# Fitting two helices to a surface of leucines and arginines

The chemical problem at this site was to cover greasy side chains set among charged ones. Its helices displayed leucines and tryptophans alongside arginines and histidines, and burying a polar group generally costs energy unless it finds a partner. The target was a gluconate 2-dehydrogenase subunit 3 family protein from Gemmatimonadota. Nothing was tested at the bench: every structure and every effect on binding came from a model.

Target: MTTFSRRALLQLAGLAALPSLARAEGATDGWERLVHAQAAQQPPRLFRPDERALVAAVADAILPRTDTPGALDVNVPAFVELITAEWMSEAERTEFRDGLAAFERHAVDGYGLRWPALDPVQRLGELDWASSALDAGVPAKRAYRRLRGHVLHGYLTSERVRRDVLKVRIMPGEYRGDVPVHATPAGSAHGH

Starting minibinder, 64 residues: MSDDDDDDDDEEDEAMKEFLEDMYEKAAERAIRVLKTSDDEEEVTAAFKAFDQASHALFKFLYS

Here is the predicted structure of the unmutated complex.
Amino acid sequence: MTTFSRRALLQLAGLAALPSLARAEGATDGWERLVHAQAAQQPPRLFRPDERALVAAVADAILPRTDTPGALDVNVPAFVELITAEWMSEAERTEFRDGLAAFERHAVDGYGLRWPALDPVQRLGELDWASSALDAGVPAKRAYRRLRGHVLHGYLTSERVRRDVLKVRIMPGEYRGDVPVHATPAGSAHGH
Amino acid sequence: MSDDDDDDDDEEDEAMKEFLEDMYEKAAERAIRVLKTSDDEEEVTAAFKAFDQASHALFKFLYS
């Protein structure tokens, strides 16, 4: 879920409607580039430490580092926090933060552990629960869906992911770093 | 959207928003999956293009 306040989106649309600004800056629409740049230069200070730890742990569980960058490698948690701080309405921000608290409470109720302390199997189980169709409208699951949407959006629009994907995918059969020349293309082994 | 009363238009706008968000979510998930699992450069490029298109459609709806 990528819901922003109507006012903030109209301001961004004005910038994106200038073709030389939006198109000249790369493959993304430009508003994501603005958000990523601001998050990198002036990290947001909205979340409490426990909220920030939760968002980082969930983002890592959704998109862990493998042979490709993970969500943490491209500063997705700061992107999420900046969106929450600057681009959500007050009502949306309150609902999202209250929902995140309810989301973590589910893990505490089930395991007695806050999210960063969960092991990988417990994390996947909590993500499976949060994405399930049963009671999809409860605050915890709505907040997870919104968080997941921002995590995926921030990741897919980050400069590093765009650069690495386009460069590697343009010349798939010529990569020789850690793969022998006769090796099967990366997709047949596992994508990266 | 009607200028008279906002109840009917709110329901239609909410349904369209949910549809576009669903399409957007599916496109994002496909782009992630293809990025991580495919060695076909055309498939990866198409998945990112589809994500950009779905994102643009949702963004355009939210502004208008």

Each variant was compared with the parent sequence, the best design up to that point. All swaps were in the binder.

## Along the two binder helices

E25V+F51Y underperformed heavily in silico and yielded no reliable pose. Binder E25 had formed a salt bridge with target R145, while F51 had rested on target H153, L156 and T157. Losing the charge or burying a hydroxyl could each have been costly.

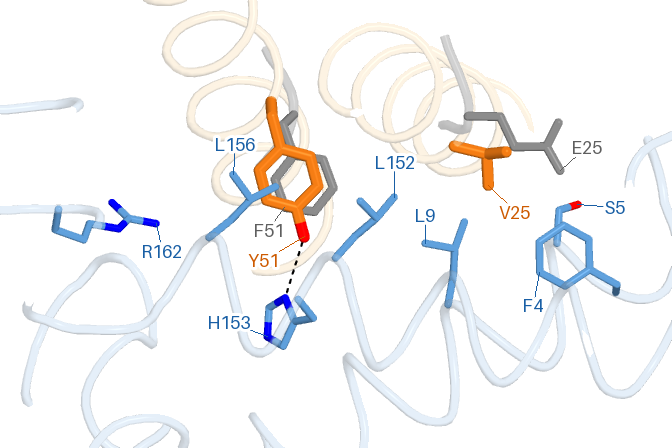
E25V and F51Y near target L152, H153 and L156, with old side chains gray, new ones orange and target residues blue. Each close-up shows one of several predicted models, with close polar atoms joined by dashes; the text follows the consensus of the predictions, so the two can differ.

K36V+F59L was predicted to weaken binding greatly, again leaving the pose uncertain. Binder K36 had hydrogen-bonded to target T68, which a valine side chain cannot do. F59 had covered target L9 and W31, where leucine would offer less flat surface.

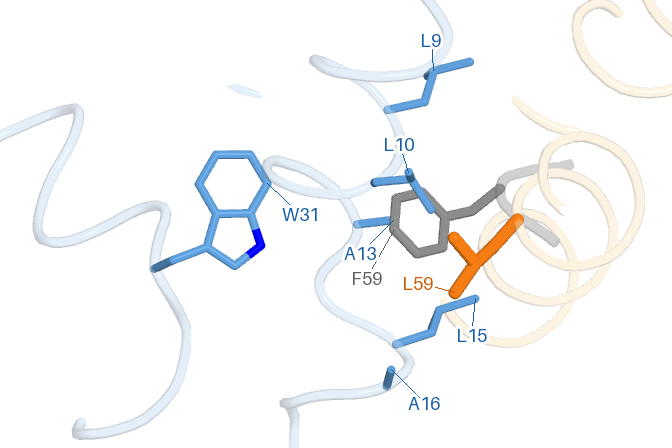
F59L beside target L9, L10 and W31.

Y24N+E25V fell far below the parent sequence in silico. Binder Y24 had both packed against and hydrogen-bonded to target H153, which the shorter asparagine only grazed. V25 gave up the bridge to target R145, and the binder shifted. Both variants containing E25V fared badly, though neither isolated it.

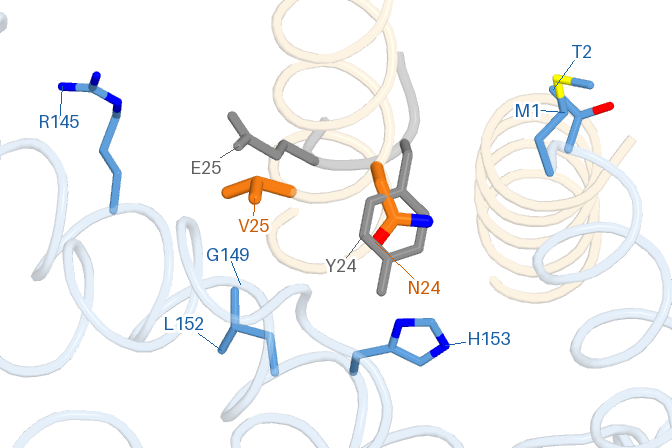
Y24N and E25V with target R145, G149, L152 and H153.

## Around target H153

Y24R+S55I outperformed in silico and became the parent sequence. Arginine, long and able to donate hydrogen bonds, kept both kinds of contact with target H153. Isoleucine packed against that histidine, which serine had hardly reached, plausibly adding nonpolar cover. The pose moved, and binder K17 gained a salt bridge to target E92 while nearing the like-charged target R146. Neither swap could be credited alone.

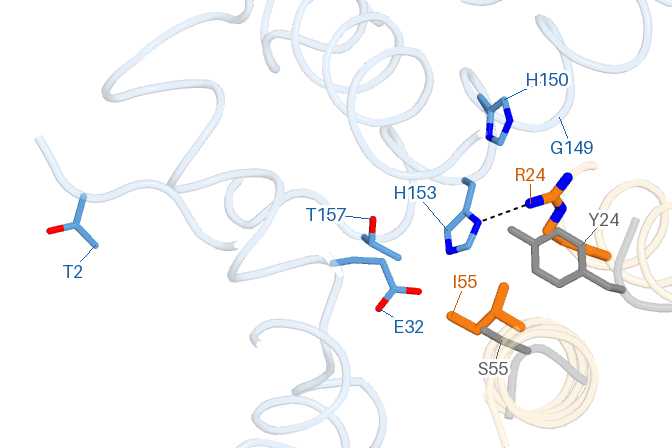
Y24R and S55I with target E32, H150 and H153.

## The length of helix 2

D52T+Y63F was predicted to weaken binding sharply. Threonine lost the salt bridge from binder D52 to target R162, and binder F48 left target L156. F63 still found nonpolar partners in target L10, A13 and W87, making the missing charge the likelier cause.

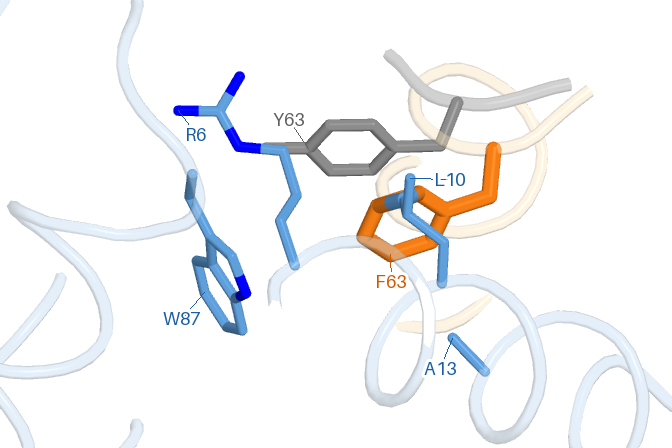
Y63F among target L10, A13 and W87.

E41D+Y63R made little difference in silico and was not kept. Binder D41 retained the contact with target I170 and added a salt bridge to target R169. R63 largely lost the tyrosine's packing on target R6 and L10. Either the effects cancelled or neither mattered much.

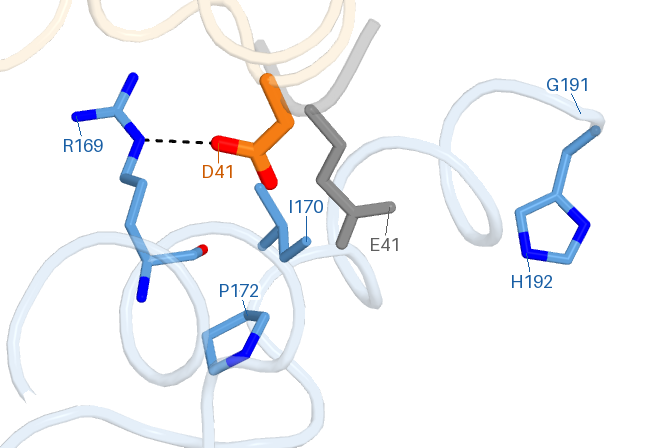
E41D next to target R169 and I170.

E42Q+Y63L left predicted binding about level, so the parent sequence stood. Binder Q42 lost a contact with target A189, while L63 moved to target Q11, packing there and hydrogen-bonding through its own backbone. This tolerance at binder position 63 strengthened the suspicion that D52T had caused the earlier drop.

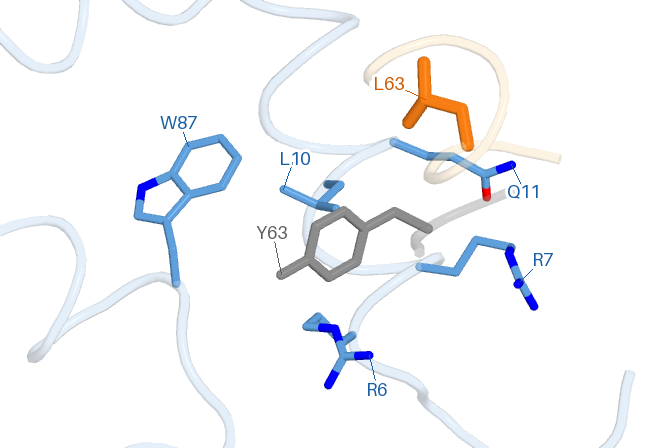
Y63L with target R6, L10 and Q11.

I55H+F59L underperformed by a wide margin in silico, with no dependable pose. Binder I55 had packed on target H153, and F59 on target W31 and W87. A polar ring at 55 or a smaller side chain at 59 may have spoiled this ring-rich patch. F59L had now appeared twice without a clear pose, though never alone.

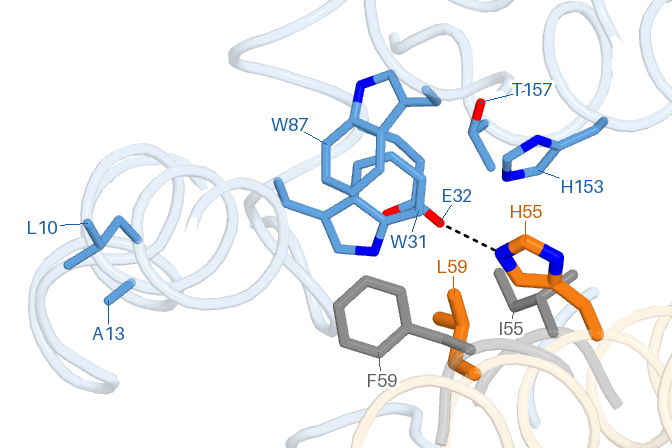
I55H and F59L with target W31, W87 and H153.

## Against target L152, L156 and their neighbours

For A28I+I55V, the model predicted much weaker binding. Both positions kept their partners, target L152 and H153 respectively, but the pose shifted and binder I32 lost target L63 and Y155. Isoleucine may have been too bulky for the alanine's space, although valine also trimmed the cover at 55.

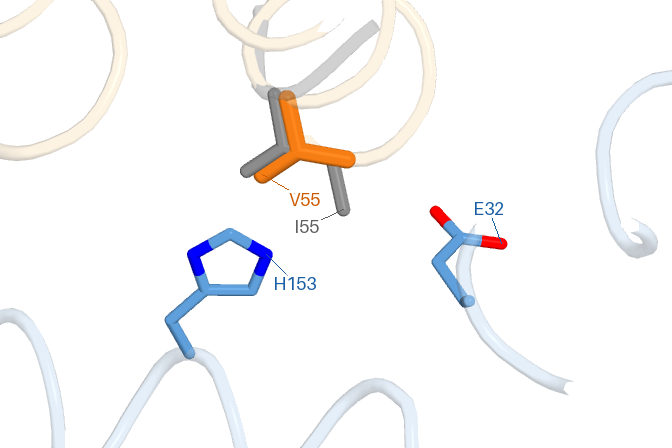
I55V near target E32 and H153, with the old binder laid onto the new pose.

E41A+F48T underperformed severely in silico. Binder F48 had spanned target L156, R162 and L166, whereas the small, polar threonine reached only L166. A41 lost target I170, and the binder shifted. Removing the broad aromatic surface was probably the larger cost.

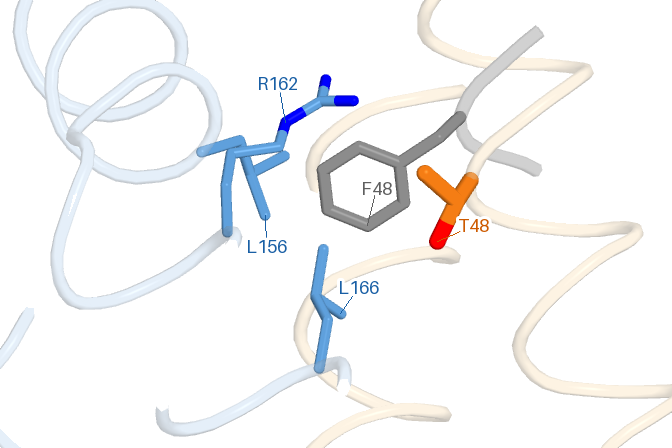
F48T facing target L156, R162 and L166.

## The rim near target R146 and R169

E21Y+E41P was predicted to strengthen binding and was adopted as the parent sequence. Binder Y21 packed on target R146, which glutamate had only brushed; aromatic rings often sit well against arginine. Binder R24 gained packing on target H150, despite now lying near R146, while K17 no longer did. P41 made scant contact with target R169 and I170, so any benefit may have come from stiffening the beginning of helix 2. The swaps' separate contributions stayed unresolved.

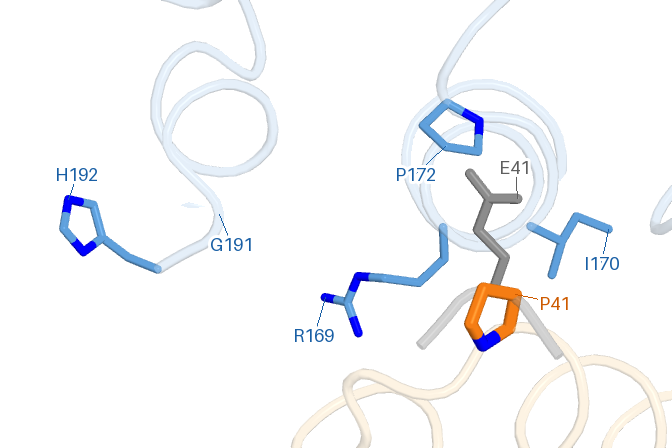
E41P alongside target R169 and I170.

E25D+S38P performed much like the parent sequence in silico and was set aside. Binder D25 only skimmed target R145 and G149, as glutamate did in this pose. P38, in the binder's loop, packed on target R169, but added contact brought no clear predicted gain.

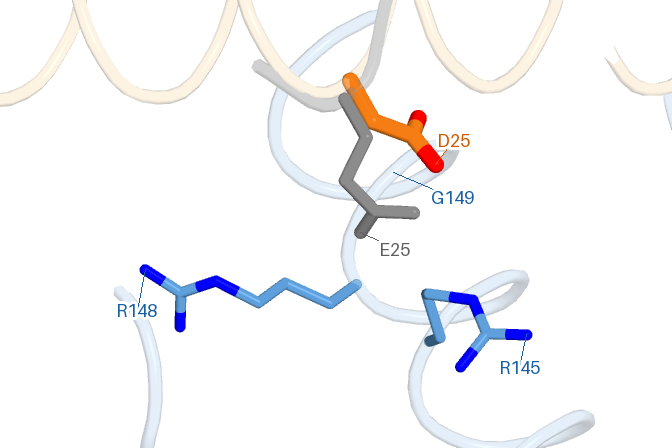
E25D near target R145, R148 and G149.

## The two ends of helix 2

I55V+L62E underperformed in silico. Binder I55 had reached target W31, E32 and H153, but valine kept only H153. Glutamate at 62 abandoned the leucine's packing on target W87, and the pose shifted. Both swaps removed nonpolar surface, a plausible shared cause.

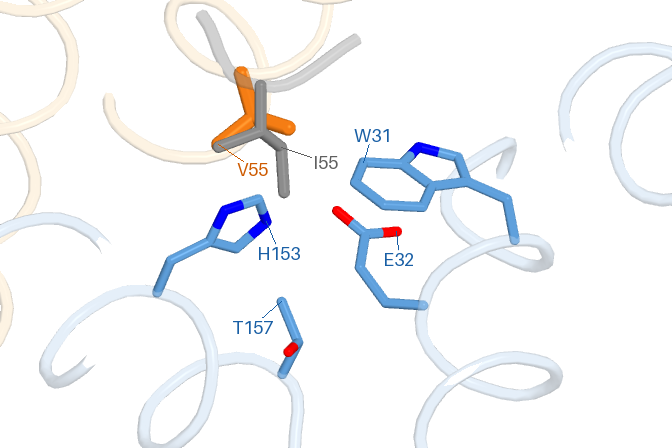
I55V with target W31, E32 and H153.

With T45E+K49E, predicted binding was essentially unchanged, and neither swap was retained. Binder position 45 skimmed target I170 before and after, while position 49 went from no lasting contact to brushing target E25. Both seemed peripheral enough to accept a negative charge.

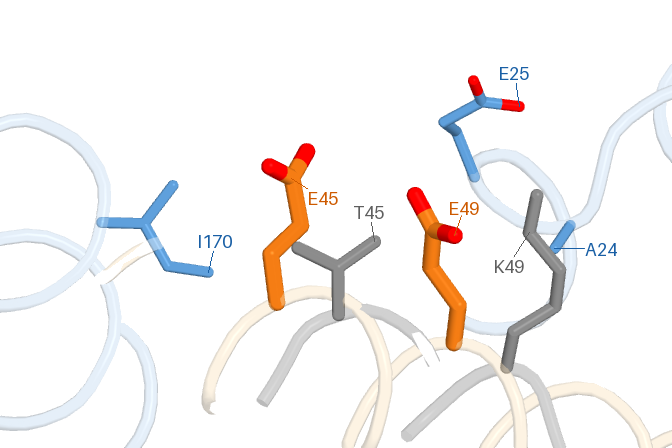
T45E and K49E near target A24, E25 and I170.

## The charged side chains of helix 1

K17P+E29P was predicted to weaken binding substantially. The salt bridges from binder K17 to target E92 and from binder E29 to target R148 disappeared. The pose shifted, and binder Y21 left target R146. Proline lacks the backbone NH that a helix needs, so distortion may have compounded the lost charges.

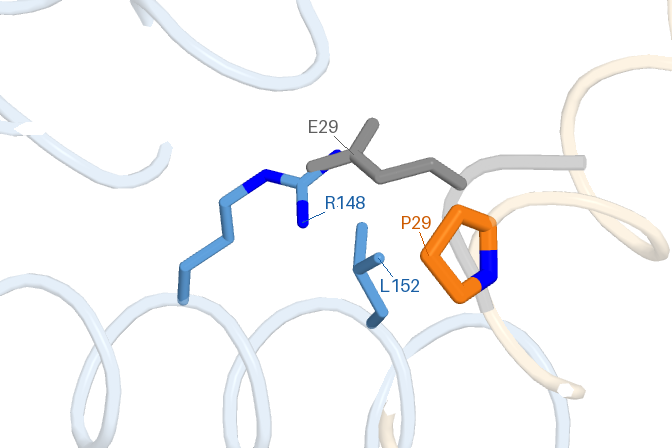
E29P beside target R148 and L152.

## The whole interface

The best design carried E21Y+Y24R+E41P+S55I. It far outperformed the starting design in silico, and its interface was modelled with confidence.

Final sequence: MSDDDDDDDDEEDEAMKEFLYDMREKAAERAIRVLKTSDDPEEVTAAFKAFDQAIHALFKFLYS

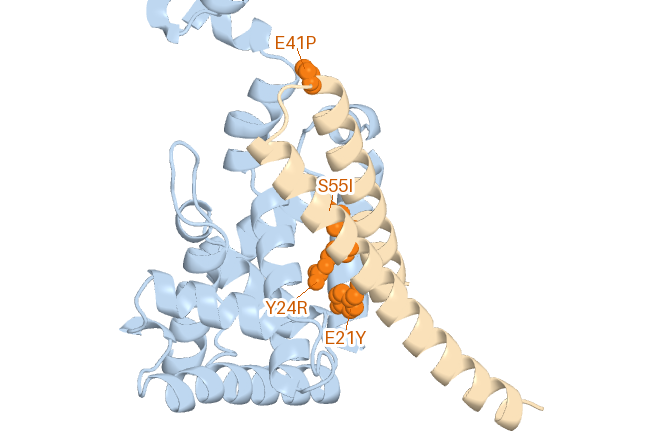
The final complex, with the target pale blue, the binder pale orange and side chains that differ from the start as orange spheres.

The predictions favored a nonpolar core, with binder A28, I32 and L35 along target L152, Y155, V165 and L166, and aromatic F48 and F51 over target L156. Target H153 was best served by a long hydrogen-bond donor at binder 24 and isoleucine at 55. The target's tryptophans suited binder F59 on W31 and L62 on W87.

Around this core, the predictions favored acids at binder 29 and 52 for target R148 and R162, lysine at 17 for target E92, and tyrosine at 21 against target R146. Binder positions 38, 41, 42, 45, 49 and 63 appeared more forgiving. With the caveat that every swap came in a pair, the changes to avoid were shrinking or adding polarity to the core's large side chains, crowding position 28, placing valine at 25, removing the acids at 29 and 52, and putting proline within helix 1.